# Mutations at a nanobody interface with antitoxin HipB

The site on antitoxin HipB from Aurantimicrobium posed a mixed chemical problem: a binder had to cover a small nonpolar patch on a helix while accommodating acidic side chains, basic side chains and exposed backbone around it. All structures and binding effects described here were computed predictions, and none was measured.

Target sequence: MSKDIVGYETQLAESIRAFRKSRGLSQADLAQKAGLDRKTINRIENGHYSPTMSNFFNISKALDVEPQDLLTPTVCTSS

Starting nanobody sequence: DVQLVESGGGLVQPGGSLRLSCAASESIAGINVLAWYRQGPGEQRELVAVISLGGRTGYADSVKGRFTISRDNAKNMVYLLMSNLRPEDTAVYYCNRIDSEPWGQGTQVTVSS

The predicted pose of the binder on its target:
Amino acid sequence: MSKDIVGYETQLAESIRAFRKSRGLSQADLAQKAGLDRKTINRIENGHYSPTMSNFFNISKALDVEPQDLLTPTVCTSS
Amino acid sequence: DVQLVESGGGLVQPGGSLRLSCAASESIAGINVLAWYRQGPGEQRELVAVISLGGRTGYADSVKGRFTISRDNAKNMVYLLMSNLRPEDTAVYYCNRIDSEPWGQGTQVTVSS
Repeated sequence: MSKDIVGYETQLAESIRAFRKSRGLSQADLAQKAGLDRKTINRIENGHYSPTMSNFFNISKALDVEPQDLLTPTVCTSS
Repeated sequence: DVQLVESGGGLVQPGGSLRLSCAASESIAGINVLAWYRQGPGEQRELVAVISLGGRTGYADSVKGRFTISRDNAKNMVYLLMSNLRPEDTAVYYCNRIDSEPWGQGTQVTVSS
């Protein structure tokens, strides 16, 4: 299991991409629905940007999911 | 470390149903998004369905309304109930974490009259 501190941006990027693709949305489509520009969505999905809390909630709403569906705490951590 | 093993595939006639199973070697209660993928002959592997830890689902348009993903965290199982199967659903089906390696052997589903 990967260390969760270092990997949370990757988990978020992957979850957003998974739900976006399952909804049939392009990055531009998601950006429009979330009230963000496409570059911001691209940076988040590539793991290069940690969204603000507002961006995070807007993305979850645009994907019709709850925030915990995109990012989950680790149940078990190994050092 | 989590190993995911697919089963339940087989030969079925168009319009038929199958339930695929995915057994995890350890607890999935700490894994957020789990998914089913499929790869048809000569095709790239494609996402079919996703399910979050809280039960939120998503489906590819080609299967929406016909397939249902579910998970049983207590039994460490993920399922894909496939209904109203069509020949184009013929593929090897894989269960995995999102964008994760390695892939299992998969389970073959063949829909043929």

In the starting model, the binder's CDR2 loop covered target Ala18 and Phe19 and reached target Glu66 and Asp69. CDR1 lay against target Thr72, while CDR3 met target Glu14 and Arg17. Each candidate was made by mutating the running best nanobody. Numbering is sequential along each chain and follows no antibody scheme.

## Ser52→Ile and Gly58→Lys

With Ser52→Ile and Gly58→Lys, the modelled interaction became much weaker. Binder Ser52 had rested on target Phe19 and hydrogen-bonded to target Asp69, while binder Gly58 grazed target Ser22 and Arg23. The candidate could not be placed reliably, so crowding by either larger side chain was only a possible explanation.

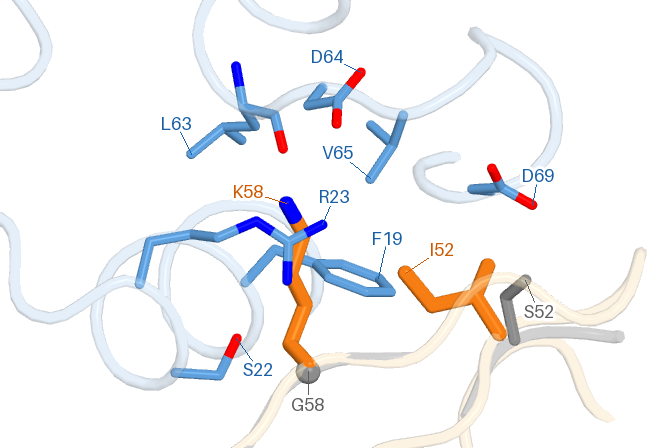
Ser52→Ile and Gly58→Lys overlaid on the earlier pose, with old side chains gray, new ones orange and target residues, including Phe19, Arg23 and Asp69, blue. Dashes in these pictures mark polar contacts in a single prediction; the text goes by what most predictions agree on, which may be fewer bonds.

## Val50→Thr and Gly58→Thr

The candidate carrying Val50→Thr and Gly58→Thr was far less likely to bind, by the model, and had no dependable pose. Binder Val50 had covered target Ala18 and Phe19. Threonine has a similar shape but might bury a hydroxyl against that nonpolar patch, although the mutation at 58 could also have contributed.

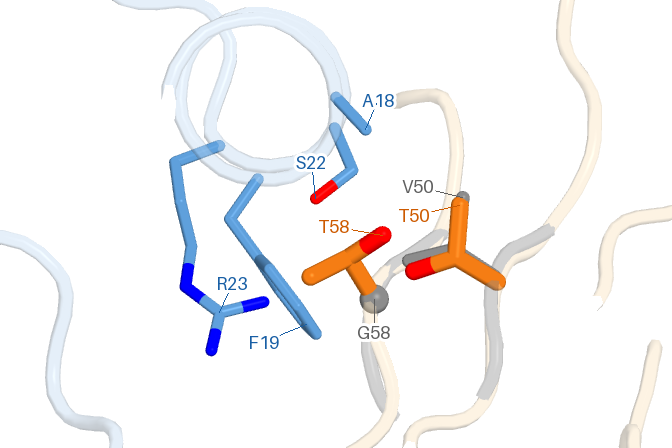
Val50→Thr and Gly58→Thr overlaid on the earlier pose, near target Ala18, Phe19 and Ser22.

## Asn32→Thr

Asn32→Thr weakened the modelled interaction. In CDR1, the asparagine had hydrogen-bonded to the backbone of target Asp69 and leaned on target Thr72. The new contacts were uncertain, but the shorter, branched threonine plausibly could not reach that backbone.

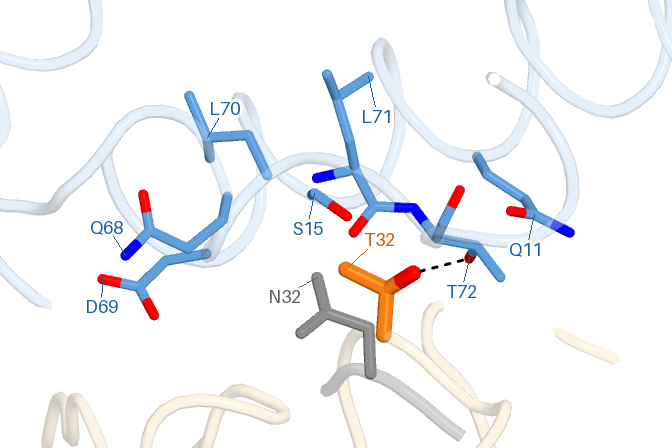
Asn32→Thr near target Asp69 and Thr72.

## Thr57→Asp and Tyr59→Leu

Thr57→Asp and Tyr59→Leu left the modelled interaction essentially unchanged and were not kept. Binder Asp57 formed a backbone hydrogen bond to target Arg23, which threonine had only brushed, but this brought no evident net benefit. Tyrosine and leucine at binder position 59 both skimmed target Ser22.

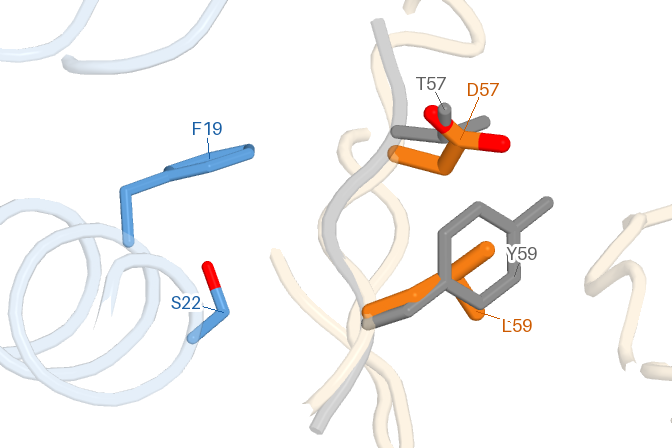
Thr57→Asp and Tyr59→Leu near target Phe19 and Ser22.

## Arg56→Glu

The modelled interface deteriorated with Arg56→Glu. This CDR2 arginine had lain across target Phe19 and Val65 and formed salt bridges with target Glu66 and Asp69. No reliable arrangement emerged for glutamate, which would presumably be repelled by those acids.

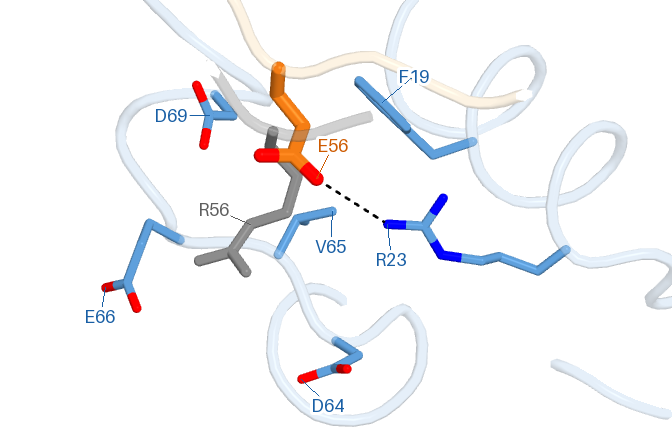
Arg56→Glu near target Phe19, Val65, Glu66 and Asp69.

## Val33→His

Val33→His made the nanobody far less likely to bind, by the model. The CDR1 valine had made only glancing contact with target Ser15, Phe19 and Asp69, too little to explain the loss. A bulky, polar ring may not have fitted, though its placement was unresolved.

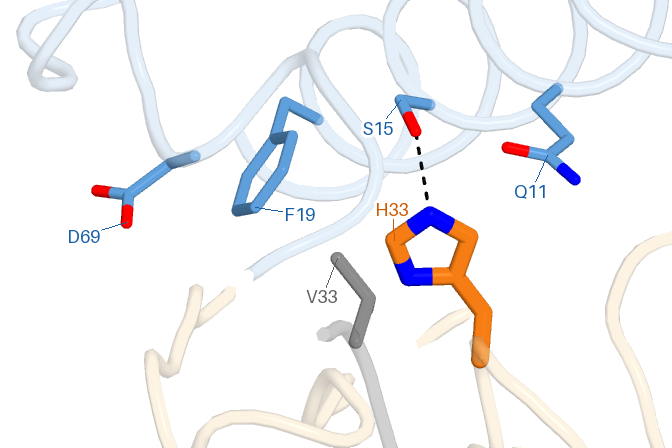
Val33→His near target Ser15, Phe19 and Asp69.

## Arg56→Lys and Gly58→Glu

Combining Arg56→Lys with Gly58→Glu gave a weaker modelled interaction and no trustworthy pose. Lysine preserved the positive charge but may have been a poor substitute for arginine's broad guanidinium group beside target Glu66 and Asp69. Alternatively, the cost may have come from adding a side chain at binder position 58.

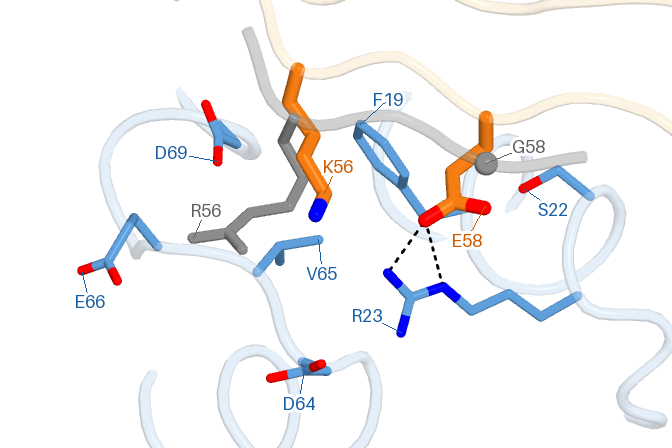
Arg56→Lys and Gly58→Glu near target Arg23, Glu66 and Asp69.

## Gly30→Asn and Asn32→Lys

After Gly30→Asn and Asn32→Lys, the modelled interface deteriorated sharply, leaving the binding geometry undefined. Binder Gly30 had lacked a steady partner, whereas binder Asn32 had bonded to the backbone of target Asp69. Losing that amide was a plausible cause, consistent with Asn32→Thr, but the two mutations were not separated.

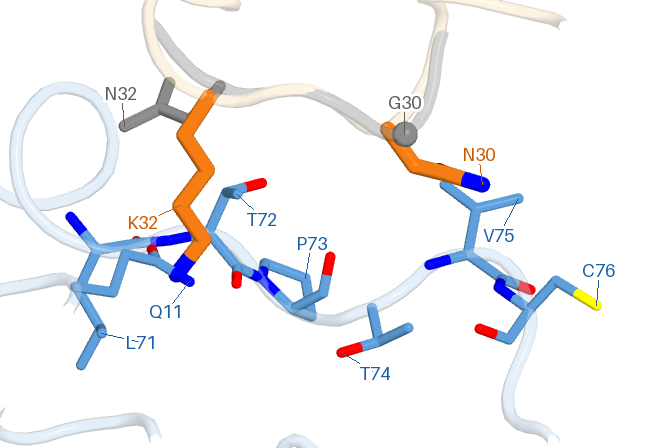
Gly30→Asn and Asn32→Lys overlaid on the earlier pose, near target Gln11, Thr72 and Val75.

## Gly30→Asp and Ser52→Ala

Gly30→Asp and Ser52→Ala strengthened the modelled interaction, and this candidate became the running best. Binder Ala52 stayed against target Phe19 but gave up serine's hydrogen bond to target Asp69, so that bond appeared dispensable. Binder Asp30, like the glycine before it, had no consistent partner. A small nonpolar residue may have suited the phenyl ring, but the contacts did not establish which mutation helped.

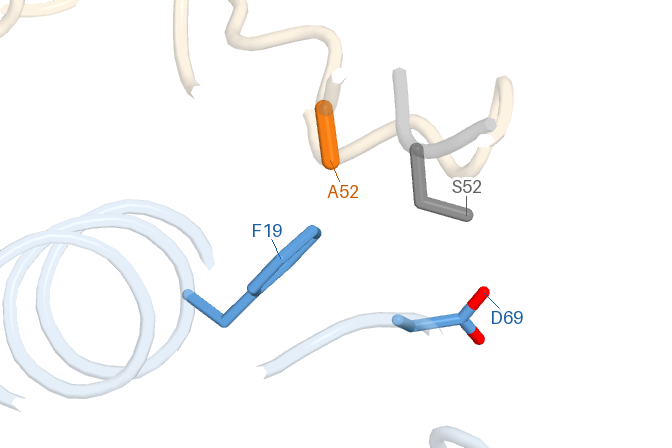
Ser52→Ala near target Phe19 and Asp69.

## Val50→Thr and Tyr59→Gly

The modelled interaction weakened greatly with Val50→Thr and Tyr59→Gly, and no credible pose remained. Binder Tyr59 had scarcely reached target Ser22, while binder Val50 had covered target Ala18 and Phe19. Both Thr50 candidates thus fared badly, suggesting a need for nonpolar contact, although glycine at 59 might also have loosened the binder's backbone.

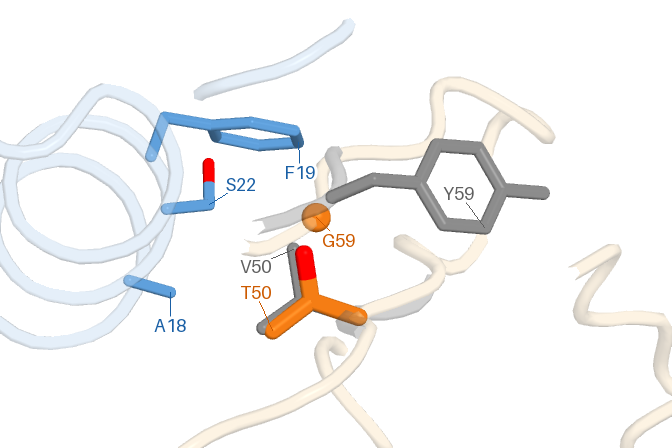
Val50→Thr and Tyr59→Gly overlaid on the earlier pose, near target Ala18, Phe19 and Ser22.

## Asp99→Gln

By the model, Asp99→Gln left the nanobody much less likely to bind. In the running best, this CDR3 aspartate formed salt bridges with target Arg17 and Lys21. The candidate's contacts were undetermined, but a neutral amide would be expected to forfeit that charge pairing.

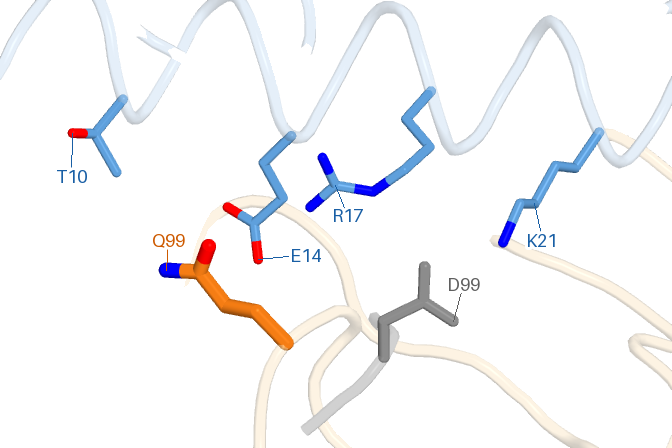
Asp99→Gln overlaid on the earlier pose, near target Arg17 and Lys21.

## Val33→Leu and Leu53→Tyr

Val33→Leu with Leu53→Tyr caused a large deterioration of the modelled interface. Binder Val33 had by now settled against target Glu14 and Ala18, and binder Leu53 lightly touched target Thr72. The candidate had no reliable pose. As with histidine, extra bulk at 33 may have obstructed the target helix, though the tyrosine could not be excluded.

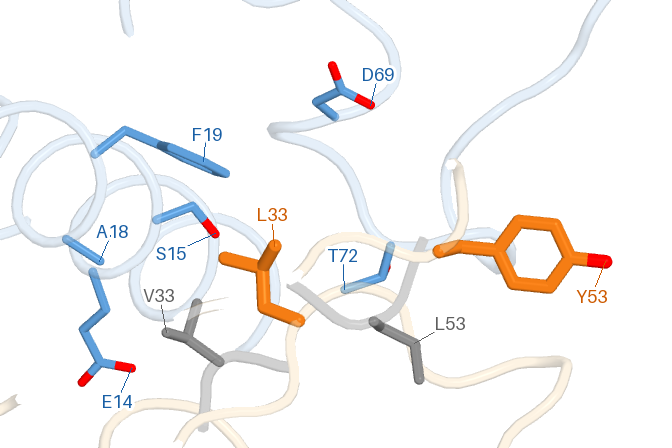
Val33→Leu and Leu53→Tyr near target Glu14, Ala18 and Thr72.

## Gly54→Arg

With Gly54→Arg, the modelled interaction became much stronger, and the mutation was carried forward. The CDR2 glycine had only grazed target Thr72, whereas arginine lay against target Gln68, where nearby acids may have favored its charge.

Elsewhere, binder Asp30 and Asn32 gained backbone hydrogen bonds to target Gln11, and Asn32 also regained its bond to the backbone of target Asp69. Binder Val33 lost contact with target Glu14. Part of the benefit may therefore have come from reseating CDR1.

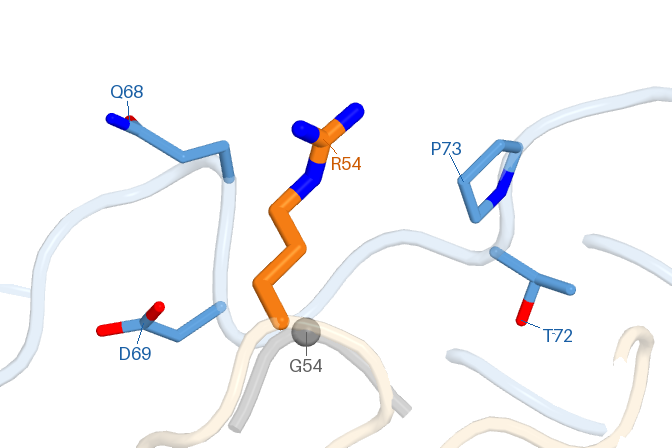
Gly54→Arg near target Gln68, Asp69 and Thr72.

## Asp99→Ser

Asp99→Ser greatly weakened the modelled interaction. The aspartate had held a salt bridge to target Lys21, while serine merely brushed target Glu14. Two neutral polar replacements of different sizes had now fared poorly, pointing to negative charge as the important property.

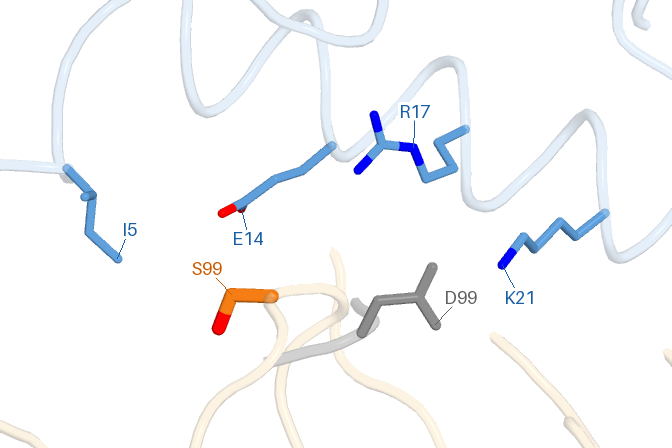
Asp99→Ser near target Glu14, Arg17 and Lys21.

## Arg56→Ala and Asp99→Gly

The candidate with Arg56→Ala and Asp99→Gly was far less likely to bind, by the model, and could not be positioned with confidence. The mutations removed the side chains that paired with target Asp69 and Lys21, along with arginine's cover of target Phe19 and Val65. Both losses probably mattered.

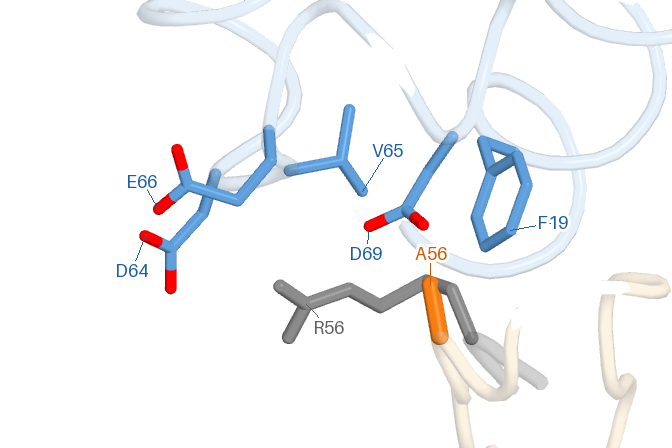
Arg56→Ala near target Phe19, Val65 and Asp69.

## Leu53→Trp and Arg56→Gly

The modelled interface deteriorated after Leu53→Trp and Arg56→Gly. Tryptophan rested on target Pro73, as leucine had. Glycine made a backbone hydrogen bond to target Asp69 but lacked arginine's salt bridge and packing, and binder Asn32 lost its bond to target Gln11. New contacts from binder Val50 to target Ser22 and binder Ala52 to target Asp69 apparently did not compensate.

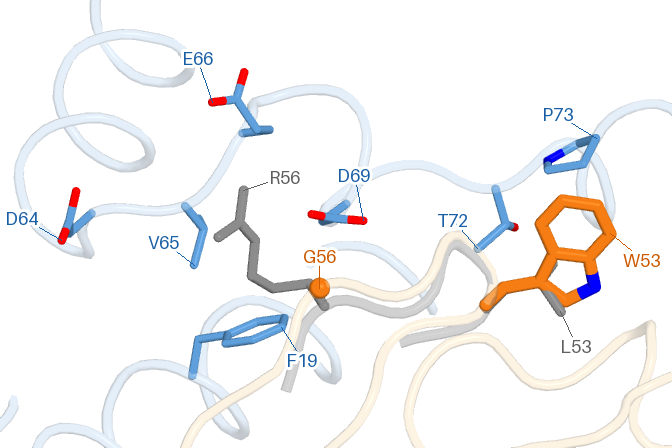
Leu53→Trp and Arg56→Gly near target Phe19, Asp69 and Pro73.

## Asp30→His and Arg54→Tyr

Asp30→His and Arg54→Tyr produced a weaker modelled interaction. Histidine met target Thr74 in place of the backbone hydrogen bond to target Gln11, and tyrosine lay against target Gln68 and Thr72. Binder Asn32, Leu53 and Ile98 lost contacts with target Gln11, Pro73 and Arg17, respectively, suggesting a shift felt by all three loops.

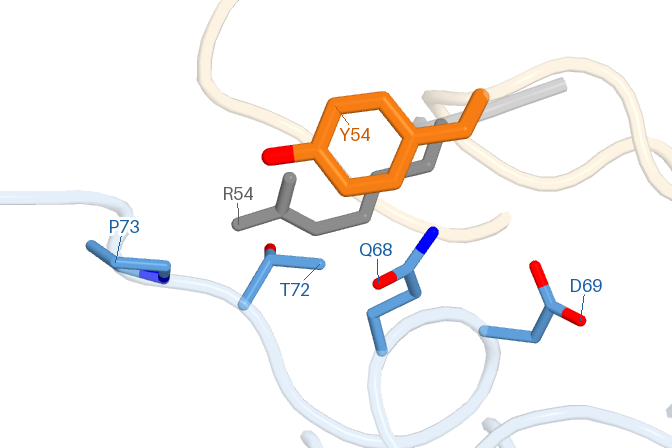
Arg54→Tyr near target Gln68 and Thr72.

## Leu53→Val and Tyr59→Leu

The modelled interface improved with Leu53→Val and Tyr59→Leu, and both entered the running best. Their own contacts were unchanged: valine rested on target Pro73, and leucine skimmed target Ser22. However, binder Arg54 gained hydrogen bonds to the backbone of target Gln68 and Leu71, and binder Val50 reached target Ser22. A smaller neighbour may have let the arginine settle closer, although neither mutation was tested alone.

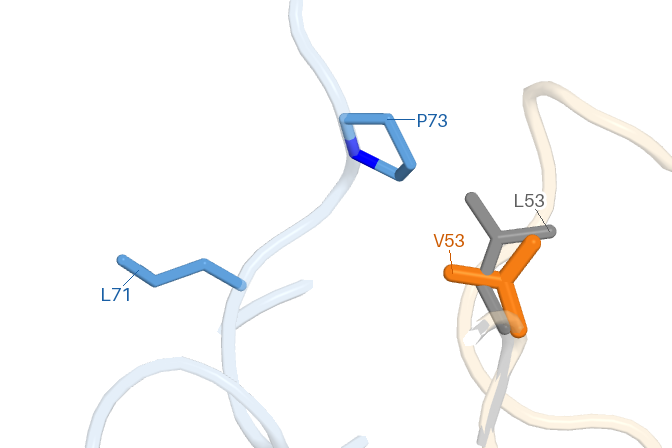
Leu53→Val near target Leu71 and Pro73.

## Asp30→Val and Ile31→Thr

Asp30→Val and Ile31→Thr made binding far less likely, by the model. Binder Asp30 had by then acquired a salt bridge to target Lys3 and contact with target Val75, alongside its backbone bond to target Gln11. Valine only grazed target Thr72, and binder position 31 remained marginal.

Binder Asn32 exchanged its bonds to target Gln11, Ser15 and Asp69 for one to target Glu14. Binder Arg56 gained a bond to the backbone of target Asp64 but approached the like charge of target Arg23. The pair seemed to dislodge CDR1 and was not kept.

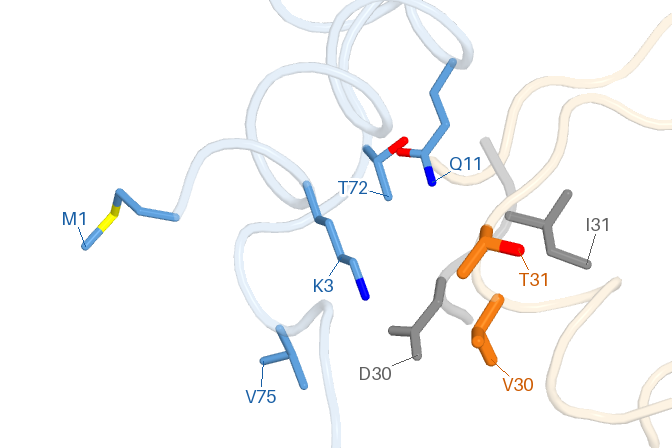
Asp30→Val and Ile31→Thr near target Lys3, Gln11, Thr72 and Val75.

## The mutations carried forward

The overall best design combined Gly30→Asp, Ser52→Ala, Leu53→Val, Gly54→Arg and Tyr59→Leu. Its interface was confidently predicted, and it was far more likely to bind than the starting nanobody, by the model.

Final sequence: DVQLVESGGGLVQPGGSLRLSCAASESIADINVLAWYRQGPGEQRELVAVIAVRGRTGLADSVKGRFTISRDNAKNMVYLLMSNLRPEDTAVYYCNRIDSEPWGQGTQVTVSS

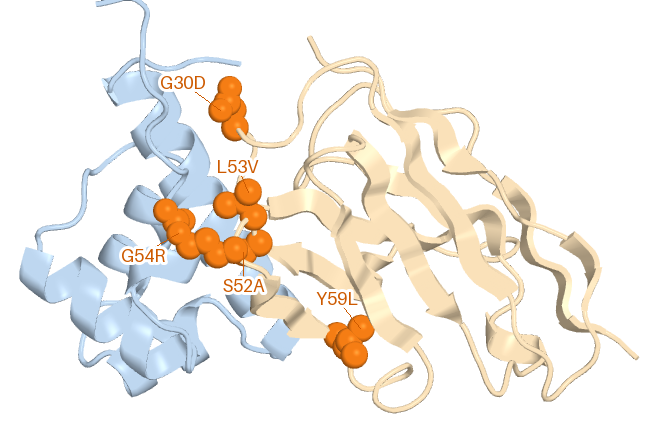
The whole final complex, with the target pale blue, the binder pale orange and side chains that differ from the start as orange spheres.

## What the predictions favored

The predictions favored compact nonpolar side chains at the centre, with binder Val33, Val50 and Ala52 covering the helix around target Ala18 and Phe19. Binder Leu47 and Ile98 extended that cover, and binder Val53 met target Pro73.

Around this core, they favored complementary charges and hydrogen bonds. On the binder, that meant an acid at 99 for target Arg17 and Lys21, arginine at 56 for target Asp69, arginine at 54 for the backbone of target Gln68 and Leu71, and asparagine at 32 for target Gln11, Ser15 and Asp69. Binder Asp30 and Arg97 paired with target Lys3 and Glu14, respectively, though neither contribution was isolated.

The predictions argued against neutralizing binder position 99, replacing Arg56 or Asn32, or enlarging Val33. Less certainly, because the mutations came in pairs, they also disfavored a hydroxyl at binder position 50, bulk at 52 and a side chain at 58.